# Nanobody variants against a bacterial ABM domain-containing protein

Target, a bacterial ABM domain-containing protein: MIDALIDEPVTLINAFTVPVDEAERFLHRWKDNARIMARQPGFLQARMYRSLVDDVELRFINVAEWESGKALDAARANPEFRASALRIVDDPDLHVTPRPVVYQVALEVQPGDLL

Starting nanobody, numbered sequentially along the chain: QVQLQESGGGLVQAGGSLRLSCTTSGFINFLQAISWFRQAPGEEREFVGAILIYGDSTDYADSVKGRFTISRDNAKNTFYLQMNSLKTEDTAVYYCAAGFAFGSTKPEGFDYWGQGTQVTVSS

Here is the predicted structure of the unmutated complex.
């Protein structure tokens, strides 16, 4: 039935357009959502990156590592997560545009590699 | 606020084809999937198929695989359900739904719903 979900590690990269004056509110809401995700089976780690330049379009990028695409999808079906995500979607004082994409590692390079 | 509106339902003879539309508005970008469900009289809502909002990955219930195809038109903010080789048992109210999980096949996994459009397949 559900053939598109993979049983291998994935990286969720979510790039955000956030109005300059909404950054603190956005991070506050996202932190609540992140606490829920951190407790889910298969969550490995996540980092929210903030641009060093204030006026770039994609000011925040969240990179989350998951044990599998199935684990990520199960976490997104969790009712507590959905309630937290809806608070972001429905917040009239937030005008955030996310661009979430799920990736797999295509190339990995370590110090000294002779690619 | 995310809003969904179905259209394109109607009466069709068995063996025929019909295309349903689900027009979306609002902040759909926070969601992962658009899914189609159907409900026959006296039955529970049944998963038909789903498409990722970011990408072209699709999944279908076994009962419709090979006959139904989900697609999208980004310029019109619209998702389609193309139904071919229709059977009388395909008669139902068809709903589009949006949610955060692509793999969910149960109605409880979706947070936004359209009003439904009737499809009637006559023999």

All structures and binding changes described here are computed predictions, not laboratory measurements.

## CDR3 beside target D73 and R76

Problem 1. In the binder's CDR3 loop, F102 rests against target L5 and hydrogen-bonds through its backbone to target D73. What does F102N do?

Solution. It is predicted to impair binding, so F102 stays. The variant has no reliable modelled placement, leaving the cause open, though lost contact with L5 may contribute.

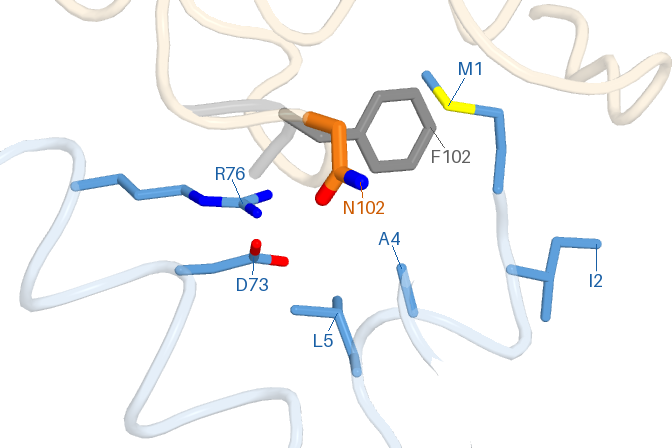
F102N near target I2, L5 and D73, with the old side chain gray, the new one orange and target residues blue. In every panel, a dashed line is a polar contact in that particular model; the text counts only contacts that most of the models share.

Problem 2. Next door, binder A101 lies against target R76 and A77. How does A101K fare?

Solution. The variant is expected to be a far weaker binder and is dropped. No dependable complex emerges, but a long, positive lysine probably suits neither the space nor the charge beside R76.

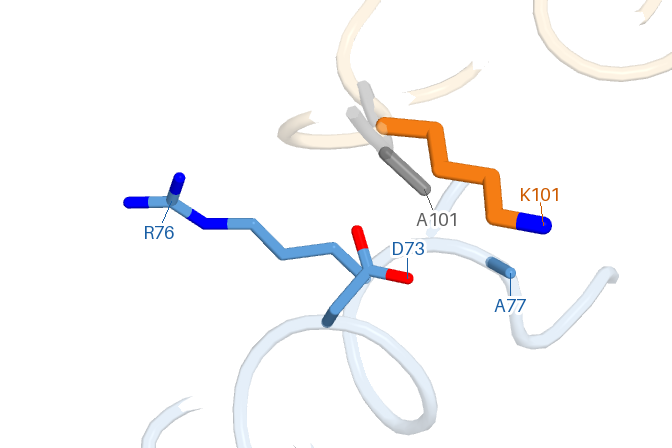
A101K with target D73, R76 and A77.

## CDR1 at target I88 and V89, and the other loops

Problem 3. In CDR1, F30 touches the nonpolar target residues I88, V89 and P98. What follows from F30W?

Solution. It is predicted to improve binding, giving a new best design so far. Binder W30 keeps those contacts, adds target F16 and V96, and hydrogen-bonds to the V96 backbone. The larger ring probably fills this hydrophobic patch more completely.

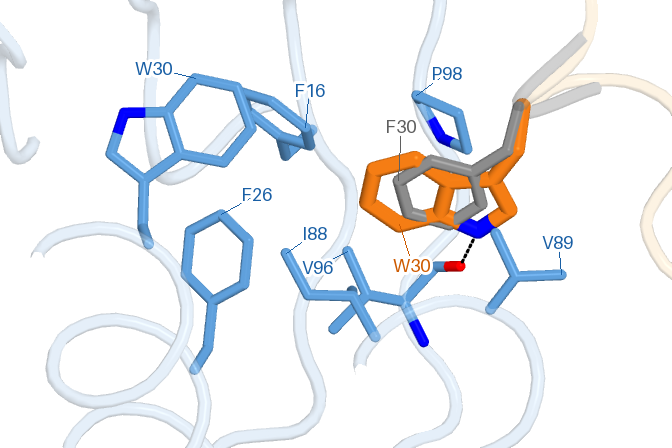
F30W among target F16, I88, V89, V96 and P98.

Problem 4. Binder F102 now holds just its backbone bond to target D73, while D111 in CDR3 forms a salt bridge with target R82 and touches L86. What about F102I/D111G?

Solution. The pair is expected to hurt badly and is discarded. There is no trustworthy structure to inspect. Glycine cannot form the salt bridge, a plausible cost, but the two effects cannot be separated.

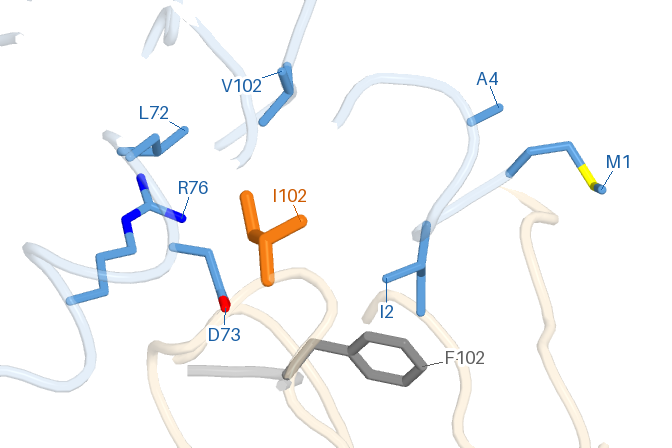
F102I near target I2, A4, D73 and V102.

Problem 5. Binder W30 sits in the hydrophobic patch, and G109 in CDR3 grazes target R82. How does W30F/G109D compare with the best design so far?

Solution. It is predicted to bind far more weakly, with no settled placement, and is not kept. Giving up tryptophan's extra reach may matter, but the starting design docks with F30, so that is an incomplete explanation.

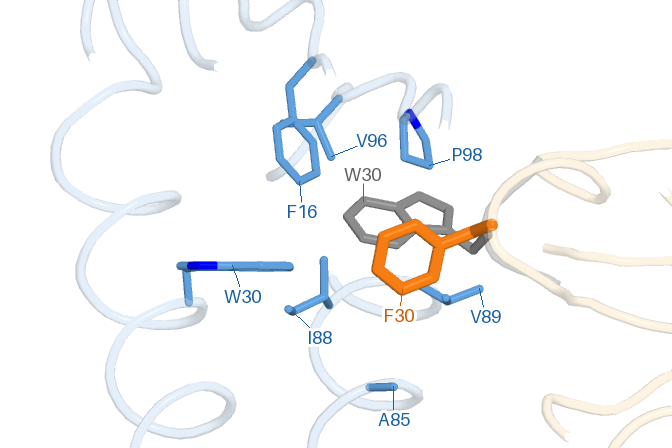
W30F beside target F16, I88, V89, V96 and P98.

Problem 6. W30Y/S57M changes the same tryptophan along with a CDR2 serine that brushes target M1 and I2. What happens?

Solution. Binding is predicted to be greatly impaired, and neither edit stays. The complex is too uncertain to read. Tyrosine may fill the patch less well and bury a polar hydroxyl, although S57M could also be responsible.

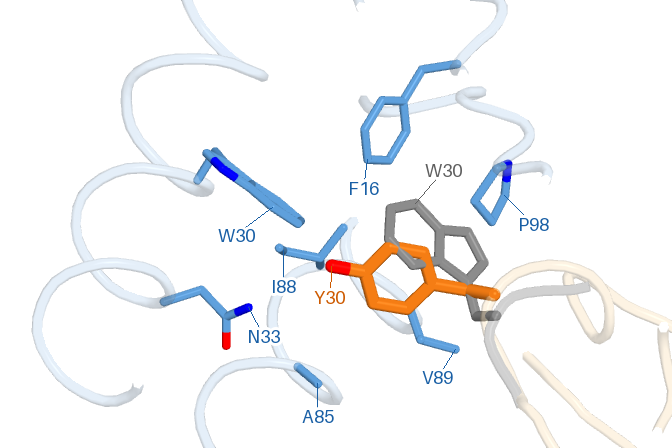
W30Y near target F16, I88, V89 and P98.

## CDR3 along the target helices

Problem 7. Binder F100 lies among target R76, F81, R82, A85, L86 and V89. What is the effect of F100L?

Solution. Much weaker binding is predicted, so F100 remains. No reliable arrangement is found. Since leucine is also hydrophobic, the size and flat shape of the ring probably matter here.

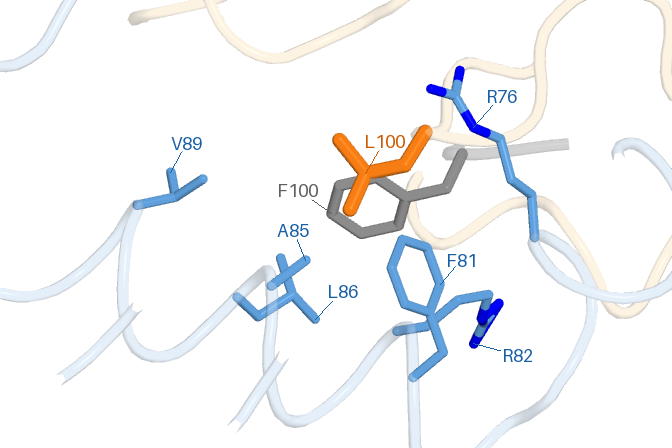
F100L among target R76, F81, R82, A85, L86 and V89.

Problem 8. Binder F102 bonds to target D73 through its backbone, and binder G109 skims target R82. How does F102S/G109D fare?

Solution. It is predicted to bind more tightly and becomes the best design so far. S102 keeps the backbone bond and adds another hydrogen bond to D73, while the D109 backbone bonds to R82. Elsewhere, binder L52 meets target I2, binder Y54 gains target R99 and V101, and binder F100 loses target R76. The new bonds may help, but neither edit can take sole credit. G109D also appears in trial 5, so the accompanying edit evidently matters.

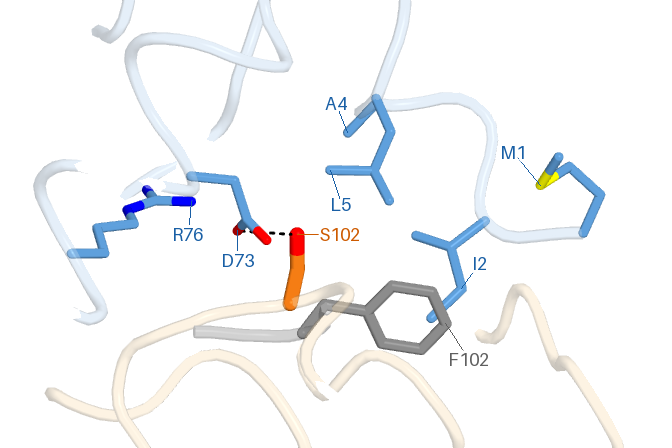
F102S near target I2, L5, D73 and R76.

Problem 9. Binder F100 contacts the target from F81 to V89, and binder D111 pairs with target R82 and touches L86. What does F100Q/D111L do?

Solution. This is expected to be a much weaker binder and is set aside. It cannot be placed reliably. Removing both an aromatic ring and a salt bridge probably loosens the hold on this helix.

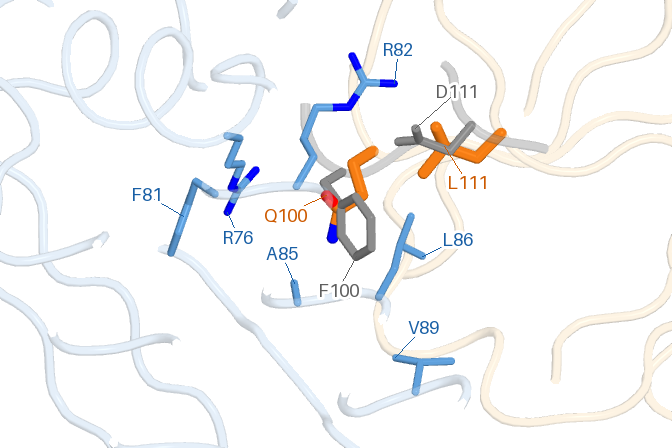
F100Q/D111L with target F81, R82, A85, L86 and V89.

Problem 10. The backbone of binder G103 hydrogen-bonds to target D73, and binder D111 still pairs with target R82. What comes of G103H/D111L?

Solution. The edits are predicted to impair binding severely, and both are dropped. No clear binding mode results. Histidine may crowd a close backbone approach, the missing salt bridge may be to blame, or both.

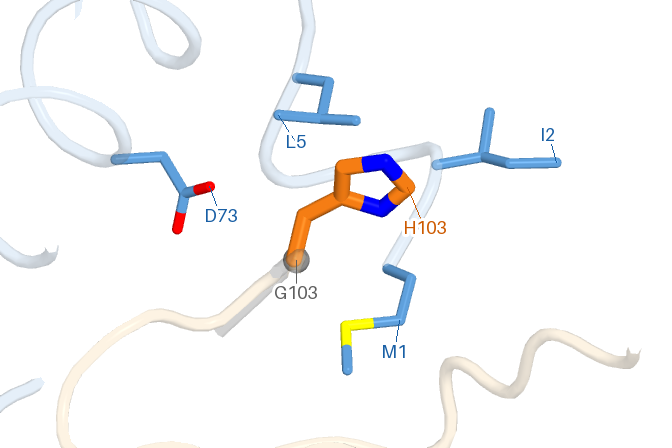
G103H near target M1, I2, L5 and D73.

## The target's N-terminus and the helix edge

Problem 11. Binder S102 hydrogen-bonds to target D73 through both backbone and side chain. What does S102M do?

Solution. It is expected to help and is carried forward. M102 gives up the side-chain bond, keeps the backbone bond and reaches target I2, A4 and V102. Binder Q32 also gains a hydrogen bond to the target P100 backbone, and binder D109 meets target A77. A flexible, nonpolar chain seems to gain more from packing than serine does from its bond.

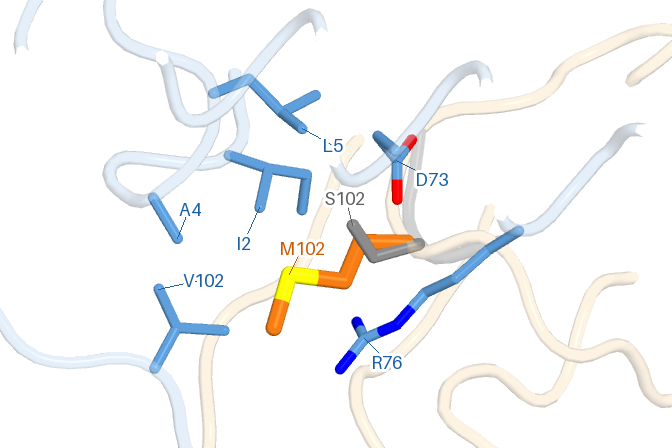
S102M with target I2, A4, D73 and V102.

Problem 12. In CDR2, D59 grazes target M1 and I2. In CDR3, M102 holds the contacts just described, D109 touches target A77, and Y112 lies on target L86 and hydrogen-bonds to D90. What about D59K/M102T/D109K/Y112F?

Solution. The variant is predicted to bind far more weakly and is rejected. K59 touches I2, and T102 adds a bond to D73 but loses target A4 and V102. K109 only skims the target, and F112 lacks the D90 bond. Among other shifts, binder Q32 loses its bond to target P100. These losses may add up, but no edit is isolated.

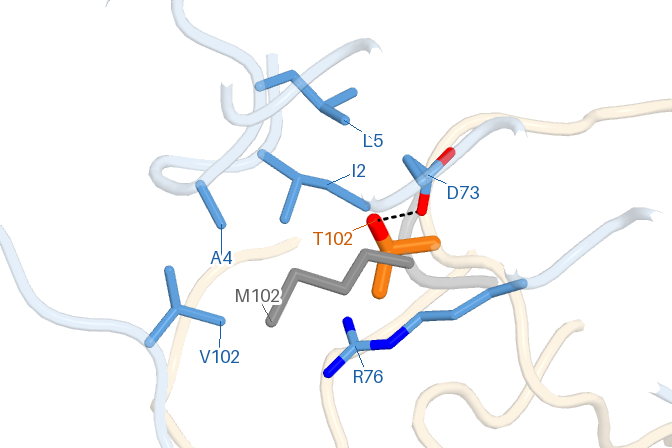
M102T beside target I2, A4, D73 and V102.

Problem 13. Binder L52 touches target I2, with binder D59 close by. Binder G103 bonds to target D73, and binder D111 to target R82. How does L52I/D59N/G103P/D111E fare?

Solution. It is expected to hurt greatly, and none of the edits is kept. With no credible complex, any reason is tentative: proline constrains the backbone and removes its hydrogen-bond donor, while glutamate keeps the charge but changes its reach.

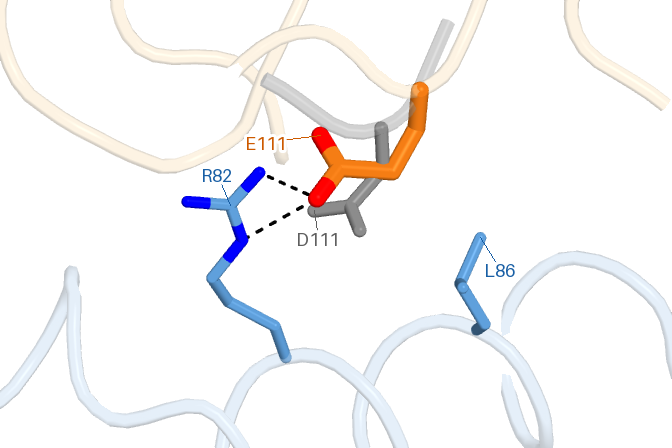
D111E beside target R82 and L86.

Problem 14. T58 in CDR2 hardly reaches target M1, while binder Y112 contacts target L86 and D90. What follows from T58I/Y112W?

Solution. Weaker binding is predicted, so the best design so far stands. I58 makes no steady contact, although binder S57 now touches target I2. W112 keeps L86 but loses the D90 bond. As in trial 12, this suggests a role for the tyrosine hydroxyl without proving one.

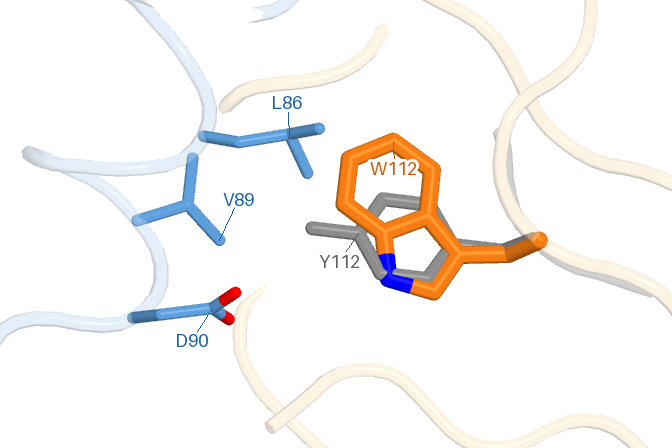
Y112W with target L86, V89 and D90.

## The strand around target P98, and CDR3 at target R82

Problem 15. Binder W30 touches target F16, I88, V89, V96 and P98, now without its hydrogen bond. What does W30L do?

Solution. It is predicted to impair binding sharply, so W30 stays. L30 reaches only V89 and P98, and binder Q32, Y54 and D109 also lose contacts. Leucine is probably too small to span the patch and steady the surrounding loops.

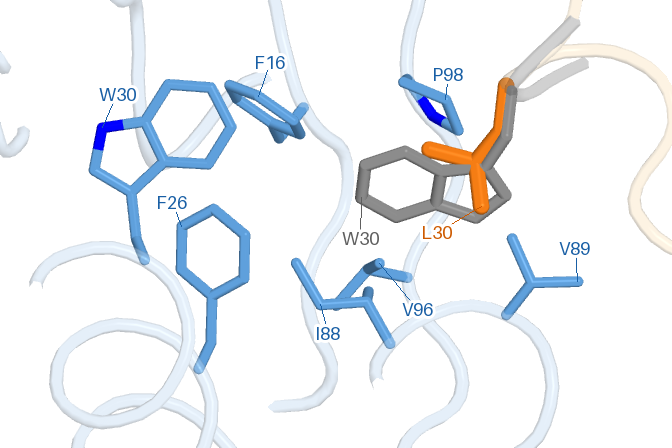
W30L among target F16, I88, V89, V96 and P98.

Problem 16. N29 in CDR1 touches target P98, and binder S57 brushes target M1 and I2. In CDR3, the E108 backbone bonds to target R82, and D109 touches target A77. What is the effect of N29L/S57G/E108K/D109E?

Solution. The variant is expected to be a stronger binder, and all four edits are kept. L29 still touches P98, G57 has no steady contact, K108 keeps the backbone bond, and E109 only grazes A77 and R82. Leucine may suit the nonpolar proline, but the contacts do not explain the gain.

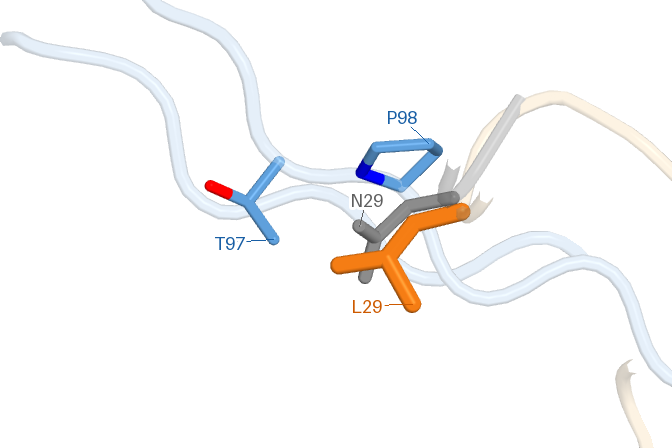
N29L beside target T97 and P98.

Problem 17. Y54 in CDR2 lies along target R99, P100 and V101, while binder D111 pairs with target R82 and touches L86. How does Y54V/D111N fare?

Solution. It is predicted to bind much more weakly and is discarded. Its placement is uncertain. Valine probably covers less of the strand, and neutral asparagine cannot form a salt bridge, so either could contribute.

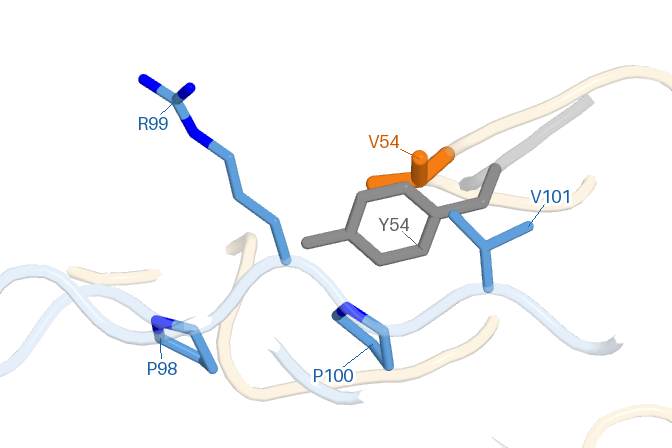
Y54V along target P98, R99, P100 and V101.

## What this target wants from a binder

The best design overall comes from trial 16. It carries N29L/F30W/S57G/F102M/E108K/G109E and is predicted to bind far more tightly than the start, with a confidently modelled interface.

Final sequence: QVQLQESGGGLVQAGGSLRLSCTTSGFILWLQAISWFRQAPGEEREFVGAILIYGDGTDYADSVKGRFTISRDNAKNTFYLQMNSLKTEDTAVYYCAAGFAMGSTKPKEFDYWGQGTQVTVSS

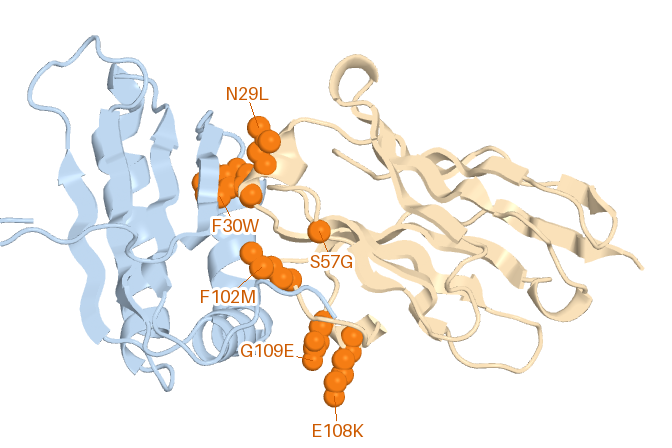
The whole final complex, with the target pale blue, the binder pale orange and side chains that differ from the start as orange spheres.

The predictions favor two large aromatic anchors on the binder: W30 in the target patch of F16, I88, V89, V96 and P98, and F100 against the target helix bearing R82, A85 and L86. They also favor a small residue at binder position 101 and a flexible, nonpolar methionine at 102, reaching the target's N-terminus. Single edits support each of these choices.

Combined edits give less direct support for keeping binder G103 against target D73, binder D111 paired with target R82, binder Y112 bonded to target D90, and binder Y54 along the target strand. Binder positions 29, 57, 108 and 109 appear more adaptable.

The predictions argue against shrinking either anchor to leucine, or placing lysine at 101 or asparagine at 102. They also discourage replacing D111: every variant that does so, always alongside other edits, is expected to bind far more weakly.